# Fitting a helical minibinder to a restriction enzyme subunit

How does a small protein cover an oily surface with charges of both signs along its edges? That is the problem posed by this site on restriction endonuclease subunit S from Campylobacter, where helices present phenylalanines, leucines and isoleucines among arginines and glutamates.

The target sequence, possibly a single domain of the protein: LLKNLDIIFNPSKAFIRELGDETLVSFVDMQSLSEDGYIQKQQIKPLGQLRSGSYTYFEKNDIVLAKITPCMENGKCAFAENLSTDIGLGSSEFHVLRCNKNKILPKFLFGFLNRRDIREQAAKRMTGASGHRRVPIDFYKNLEICTPPLEIQSQIIAEFEILEAQIKVRETKLEQAQNAYSKILNKYL

The starting binder, 85 residues with three helices: SQKAIIEYMKENLDELEKVDLNDPKAIIKALKEMAYAYPYYEWYAEEALKEGKTELDKEIVKVFEKIEKAFNKVLKVFLKLLKKN

All structures and binding outcomes here come from computational prediction rather than measurement. Each variant is made from, and compared with, the best design so far, called the parent.

## p.Pro24Asp

What does aspartate do in place of proline in the binder's second helix? With p.Pro24Asp, predicted binding is essentially unchanged. Pro24 only grazes target Leu174, whereas Asp24 forms a salt bridge with target Arg170. The new charge pair brings no clear benefit in this parent, and the edit is set aside.

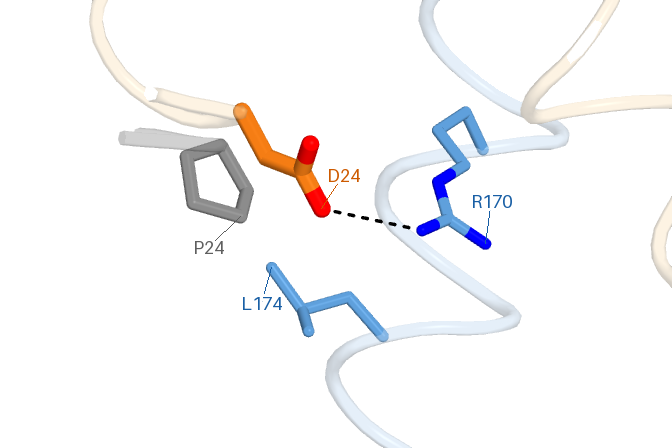
The p.Pro24Asp edit, with the old side chain in gray, the new one in orange, and target Arg170 and Leu174 in blue. These views use one predicted model apiece and draw its polar contacts as dashes; only those that persist from model to model count as bonds in the text.

## p.Glu42Arg

What comes of reversing a charge farther along helix 2? The p.Glu42Arg edit is predicted to boost binding greatly. Glu42 holds a negative charge close to target Glu159, while Arg42 forms a salt bridge with it. Turning repulsion into attraction probably explains the gain, though binder Tyr36 also picks up contact with target Phe112. This variant becomes the parent.

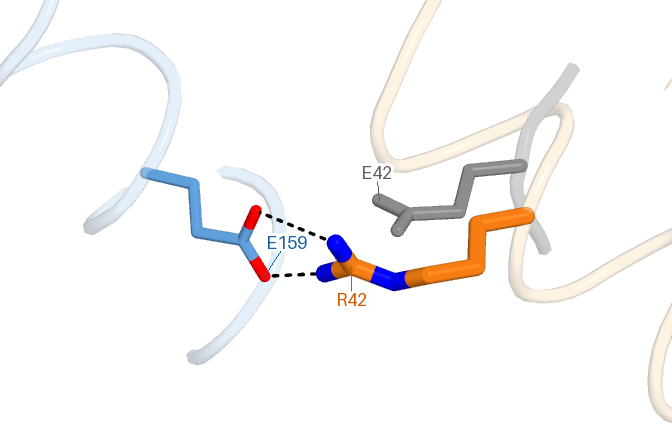
The p.Glu42Arg edit beside target Glu159.

## p.Pro24Asp alongside Arg42

How does p.Pro24Asp fare in the new parent? This time predicted binding is improved, and the edit is carried forward. Position 24 again trades target Leu174 for a salt bridge with Arg170. Near the binder's end, Leu82 leaves target Lys173 and gains Gln166 and Val169, while binder Asn85 makes a backbone hydrogen bond to that lysine. These adjustments may help, but the salt bridge alone cannot explain why the two parents respond differently.

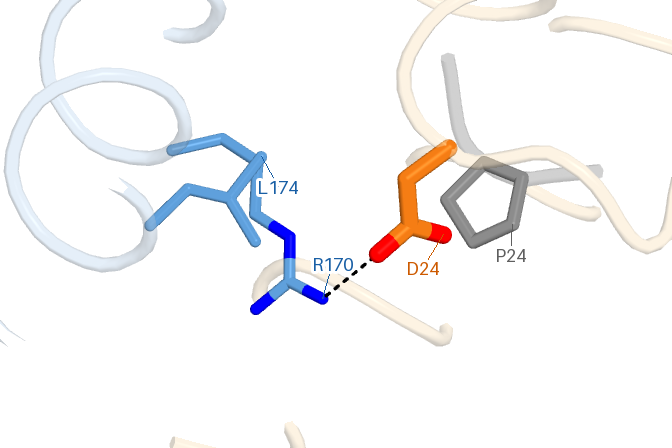
The p.Pro24Asp edit with target Arg170 and Leu174.

## p.Arg42His

What if binder position 42 holds histidine? The calculation strongly disfavors p.Arg42His. The salt bridge disappears, leaving His42 scarcely in touch with target Glu159, and binder Tyr36 loses target Phe108, Phe112 and Ile156. Histidine is shorter than arginine and mostly uncharged at neutral pH, which likely makes it a poor partner for the glutamate. Arg42 stays.

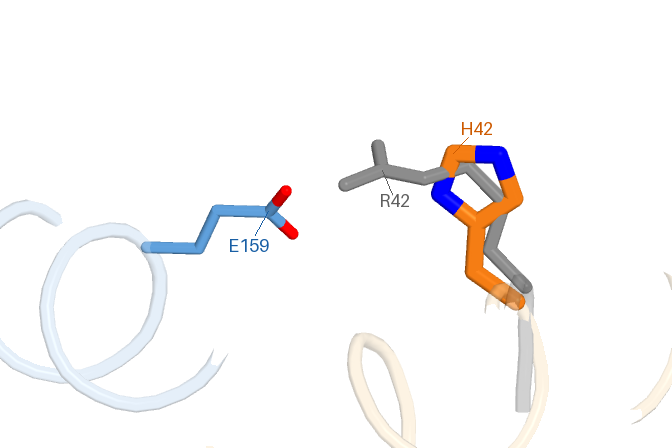
The p.Arg42His edit next to target Glu159.

## p.Phe78Val

How does the binder's third helix respond to a smaller hydrophobic residue? The p.Phe78Val variant is predicted to bind much more weakly. Phe78 lies across target Gln166, Ile167 and Arg170, but valine reaches only Arg170. It seems too short to cover this stretch of the target's helix, and the parent keeps its ring.

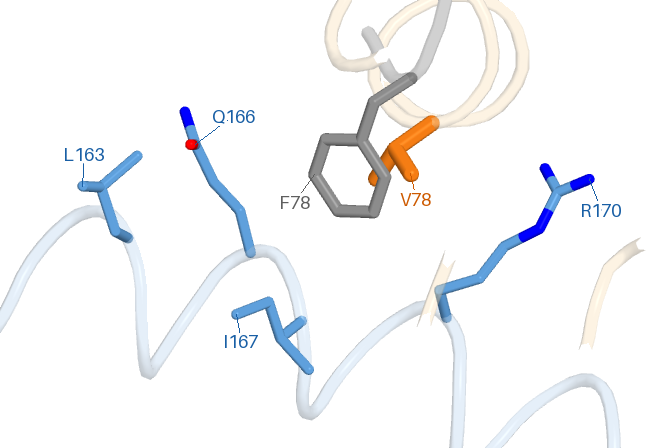
The p.Phe78Val edit with target Leu163, Gln166, Ile167 and Arg170.

## p.Ala35Ile

What does extra hydrophobic bulk do in the middle of helix 2? For p.Ala35Ile, the result is a large predicted loss, so alanine stays. Ala35 nestles against target Phe160 and Leu163. Isoleucine keeps Leu163 and adds Glu164, Ile167 and Lys168, but gives up Phe160, while neighboring binder Tyr36 loses target Phe108, Phe112 and Ile156. Isoleucine branches at its beta carbon, right beside the backbone, and bulk there may disturb the close fit between helices.

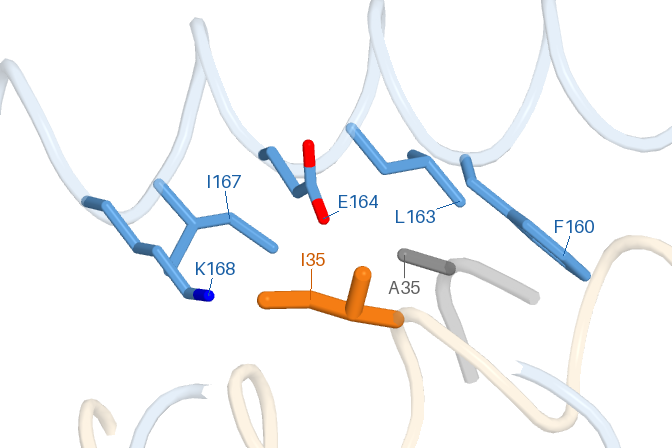
The p.Ala35Ile edit among target Phe160, Leu163, Glu164, Ile167 and Lys168.

## p.Ala35Val

And what about valine, one carbon smaller than isoleucine? The p.Ala35Val edit is also predicted to diminish binding sharply and is dropped. Of alanine's partners, Val35 retains only target Leu163, and binder Tyr36 loses the same hydrophobic neighbors as before. Valine shares isoleucine's beta branch, which suggests that shape near the backbone is the trouble.

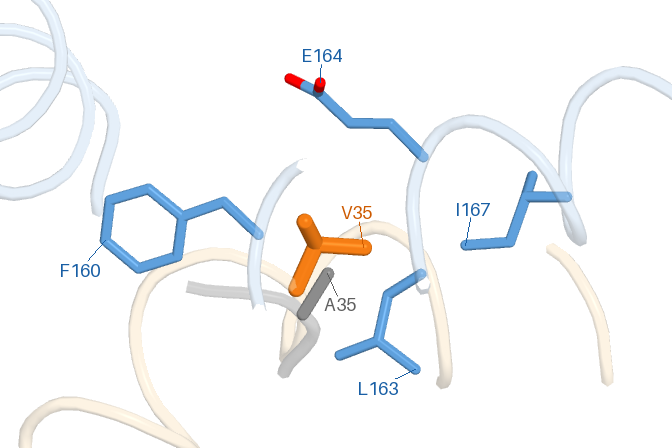
The p.Ala35Val edit with target Phe160, Leu163, Glu164 and Ile167.

## p.Tyr36Arg

What happens when the adjacent aromatic residue on helix 2 becomes a charged one? Predicted binding is greatly reduced by p.Tyr36Arg. Binder Tyr36 occupies a pocket formed by target Phe108, Gly111, Phe112, Arg115, Ile156 and Phe160. Arginine keeps only Phe160 from that set. It meets target Asn114, forms a salt bridge with target Asp36 and hydrogen-bonds to the backbone of target Glu35, but also approaches the like charge of target Arg119.

The binder shifts, and its Asp24 and Glu33 lose their salt bridges. The new polar contacts apparently cannot make up for leaving a largely hydrophobic pocket, and the parent stands.

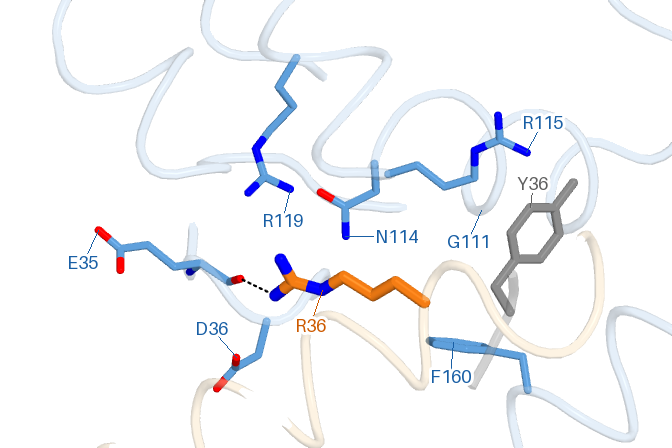
The p.Tyr36Arg edit with target Glu35, Asp36, Gly111, Asn114, Arg115, Arg119 and Phe160.

## p.Phe78Leu

How does leucine compare with phenylalanine on helix 3? The p.Phe78Leu variant is predicted to bind more weakly, though the loss is smaller than with valine. Leu78 still touches target Gln166, Ile167 and Arg170, while binder Asn85 loses its backbone hydrogen bond to target Lys173. A broad ring may cover the same partners more fully than leucine can. Phe78 is retained.

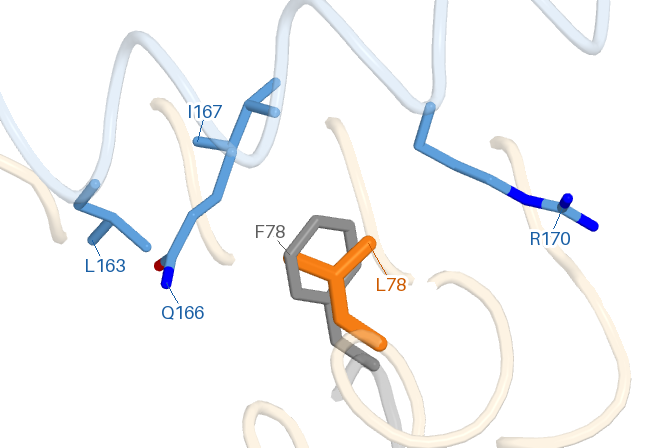
The p.Phe78Leu edit beside target Leu163, Gln166, Ile167 and Arg170.

## p.Ile5Glu

What does an acid do early in the binder's first helix? The p.Ile5Glu edit leaves predicted binding about where it was and is not kept. Ile5 has no consistent target partner. Glu5 forms a salt bridge with target Arg115, while binder Tyr44 loses contact with target Cys146. The new pair may only just repay the cost of drawing its charges away from water.

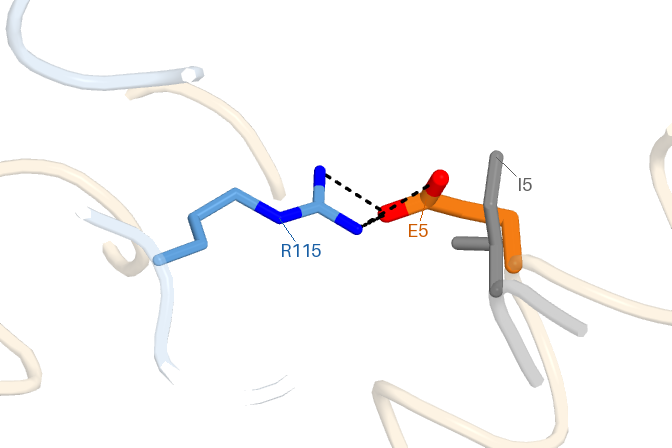
The p.Ile5Glu edit near target Arg115.

## p.Phe71Ile

What follows when another ring on helix 3 becomes isoleucine? The p.Phe71Ile edit is heavily disfavored by the calculation, so the parent is kept. Phe71 rests against target Leu163, but the variant cannot be placed reliably on the target, leaving no new contacts to interpret. The ring may support both the interface and the binder's own fold.

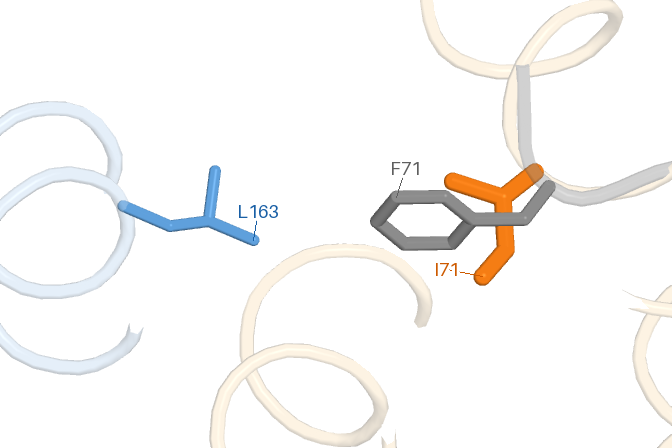
The p.Phe71Ile variant laid onto the parent's pose, with target Leu163.

## p.Tyr36Phe

Does the hydroxyl on binder Tyr36 matter? Removing it with p.Tyr36Phe gives a predicted gain, and this variant becomes the parent. The ring keeps the same target neighbors: Phe108, Gly111, Phe112, Arg115, Ile156 and Phe160. Binder Tyr8, Tyr40 and Trp43 add contacts with target Gln121, Phe112 and Thr147, respectively. A plausible reading is that this mostly oily pocket prefers a ring with no polar group to bury.

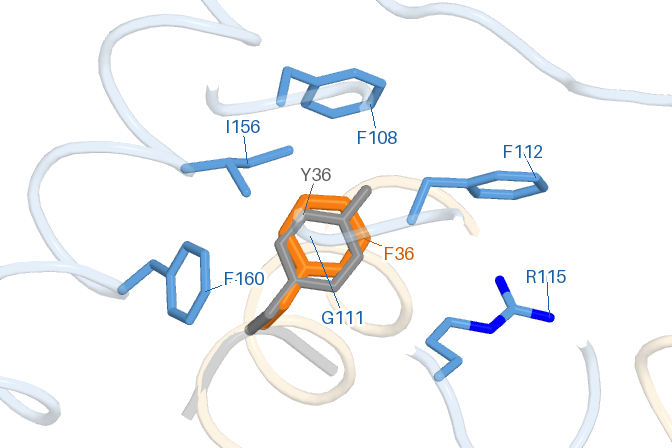
The p.Tyr36Phe edit among target Phe108, Gly111, Phe112, Arg115, Ile156 and Phe160.

## p.Ala35Arg

How does a long, positive side chain fare at binder position 35? Predicted binding is about the same with p.Ala35Arg, so alanine remains. Arginine preserves the contacts with target Phe160 and Leu163, adding a salt bridge to target Glu164 and a hydrogen bond to the backbone of target Asp36. Lacking a beta branch, it probably fits where valine and isoleucine struggle, although its polar contacts bring no clear advantage.

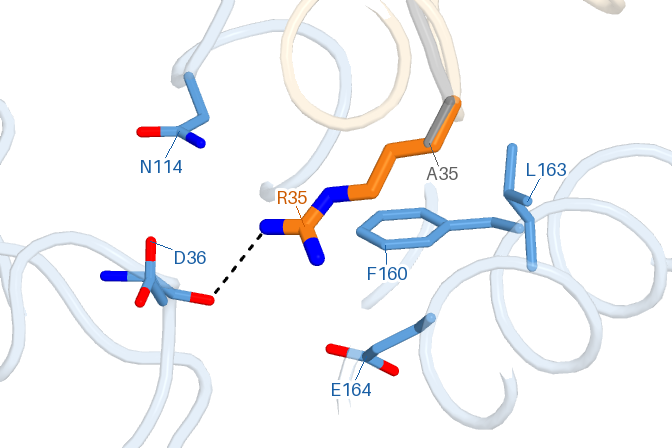
The p.Ala35Arg edit with target Asp36, Asn114, Phe160, Leu163 and Glu164.

## p.Ile28Gln

What if an isoleucine early in helix 2 turns polar? The calculation is roughly indifferent to p.Ile28Gln, and the parent stays. Ile28 leans on target Glu171, whereas Gln28 leans on target Arg170. Both partners are charged, so this spot may have little need for a hydrophobic side chain.

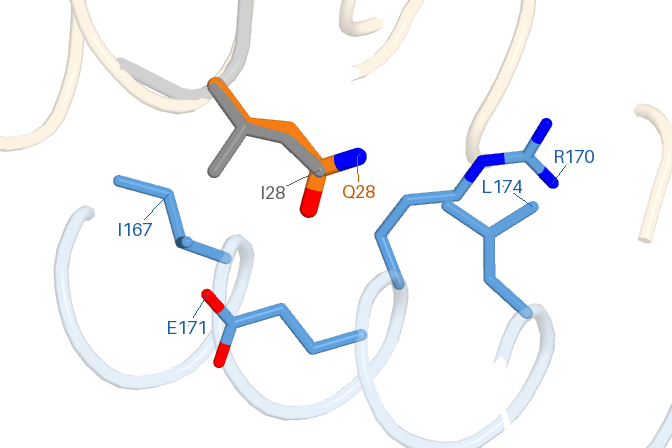
The p.Ile28Gln edit near target Ile167, Arg170, Glu171 and Leu174.

## p.Pro39Val

What is the effect of replacing the proline within helix 2? The p.Pro39Val edit brings a large predicted loss and is discarded. Valine touches target Ile156 and Glu159 just as proline does, but the binder sits differently. Its Ala4 and Ile5 meet the target loop from Glu144 to Cys146, its Tyr8 leaves target Asp117, and its Glu15 loses a salt bridge with target Arg116. Proline often bends a helix, and here it may set a shape that aligns the rest of the interface.

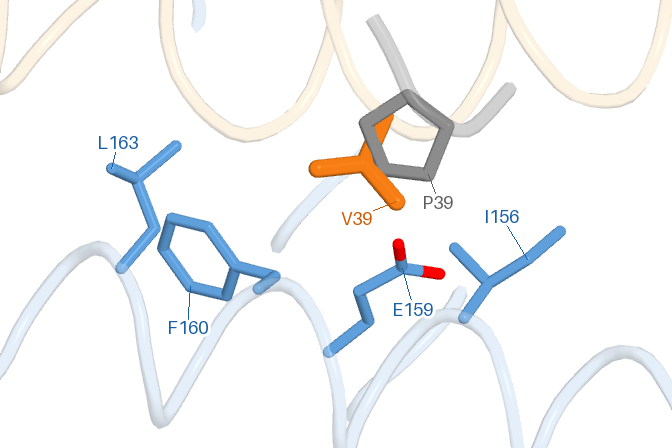
The p.Pro39Val edit with target Ile156, Glu159, Phe160 and Leu163.

## p.Ala35Glu

How does binder position 35 respond to a negative charge? With p.Ala35Glu, predicted binding holds about level, and the edit is not adopted. Glutamate keeps alanine's contacts with target Phe160 and Leu163 and also meets the like-charged target Glu164. Since either charge is tolerated here and neither beta-branched residue is, shape appears to matter more than charge.

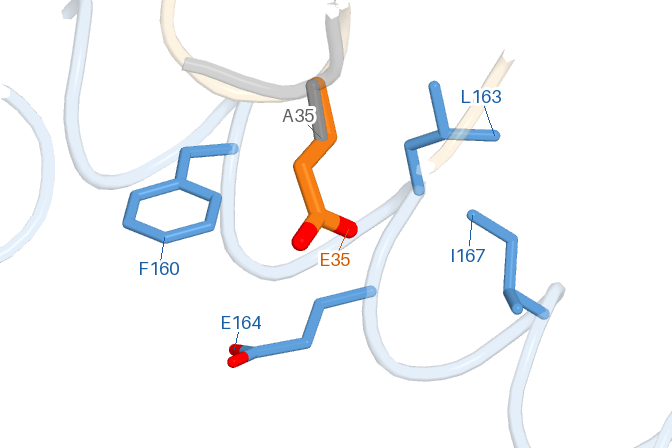
The p.Ala35Glu edit beside target Phe160, Leu163, Glu164 and Ile167.

## p.Glu33Arg

What does a charge reversal do at position 33 of helix 2? The p.Glu33Arg variant is predicted to bind about as tightly as the parent, which is retained. Glu33 forms a salt bridge with target Arg116, while Arg33 stays against that residue despite their like charges. Binder Leu82 gains a backbone hydrogen bond to target Lys173. The contacts do not readily explain the tolerance, though water may screen the repulsion.

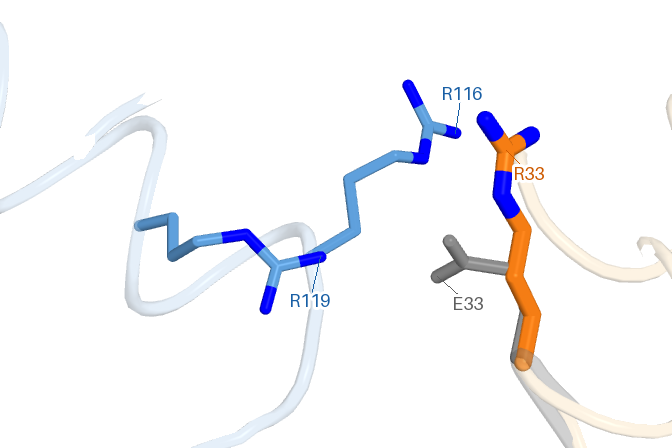
The p.Glu33Arg edit with target Arg116 and Arg119.

## Combining p.Pro24Asp, p.Tyr36Phe and p.Glu42Arg

The best design overall carries these three edits. Its interface is modelled with confidence, and it is predicted to bind far more tightly than the start.

Its sequence: SQKAIIEYMKENLDELEKVDLNDDKAIIKALKEMAFAYPYYRWYAEEALKEGKTELDKEIVKVFEKIEKAFNKVLKVFLKLLKKN

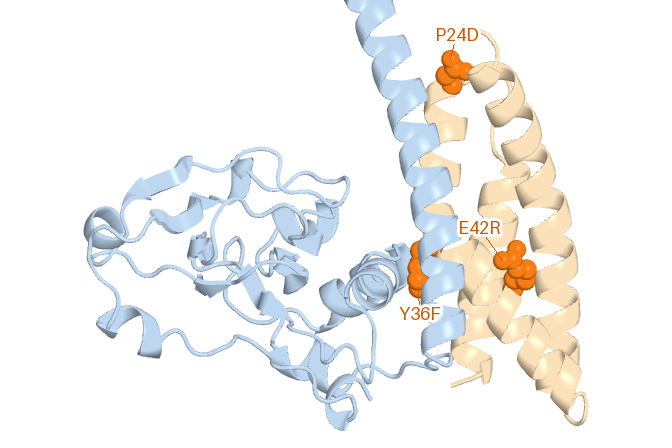
The whole final complex, with the target in pale blue, the binder in pale orange and side chains that differ from the start as orange spheres.

## What this target wants from a binder

The predictions favor a hydrophobic center carried by binder helices 2 and 3. Position 36 does best with phenylalanine, set among target Phe108, Phe112 and Phe160. Binder Phe71 and Phe78 cover the target helix from Leu163 to Arg170, and both outperform the aliphatic replacements tried. Proline is favored over valine at position 39, and alanine suffices at 35. Binder Tyr40 and Trp43 extend the modelled interface toward target Cys146, although no variant tests them.

Around that center, the calculation rewards charge selectively. It strongly favors binder Arg42 opposite target Glu159 and, with Arg42 present, favors Asp24 opposite target Arg170. The edits at binder positions 5, 28 and 33 make little predicted difference, so an extra salt bridge is no guarantee of a gain.

The predictions argue against beta-branched residues at binder position 35, arginine at 36, valine at 39, glutamate or histidine at 42, and smaller aliphatic side chains in place of the rings at 71 and 78.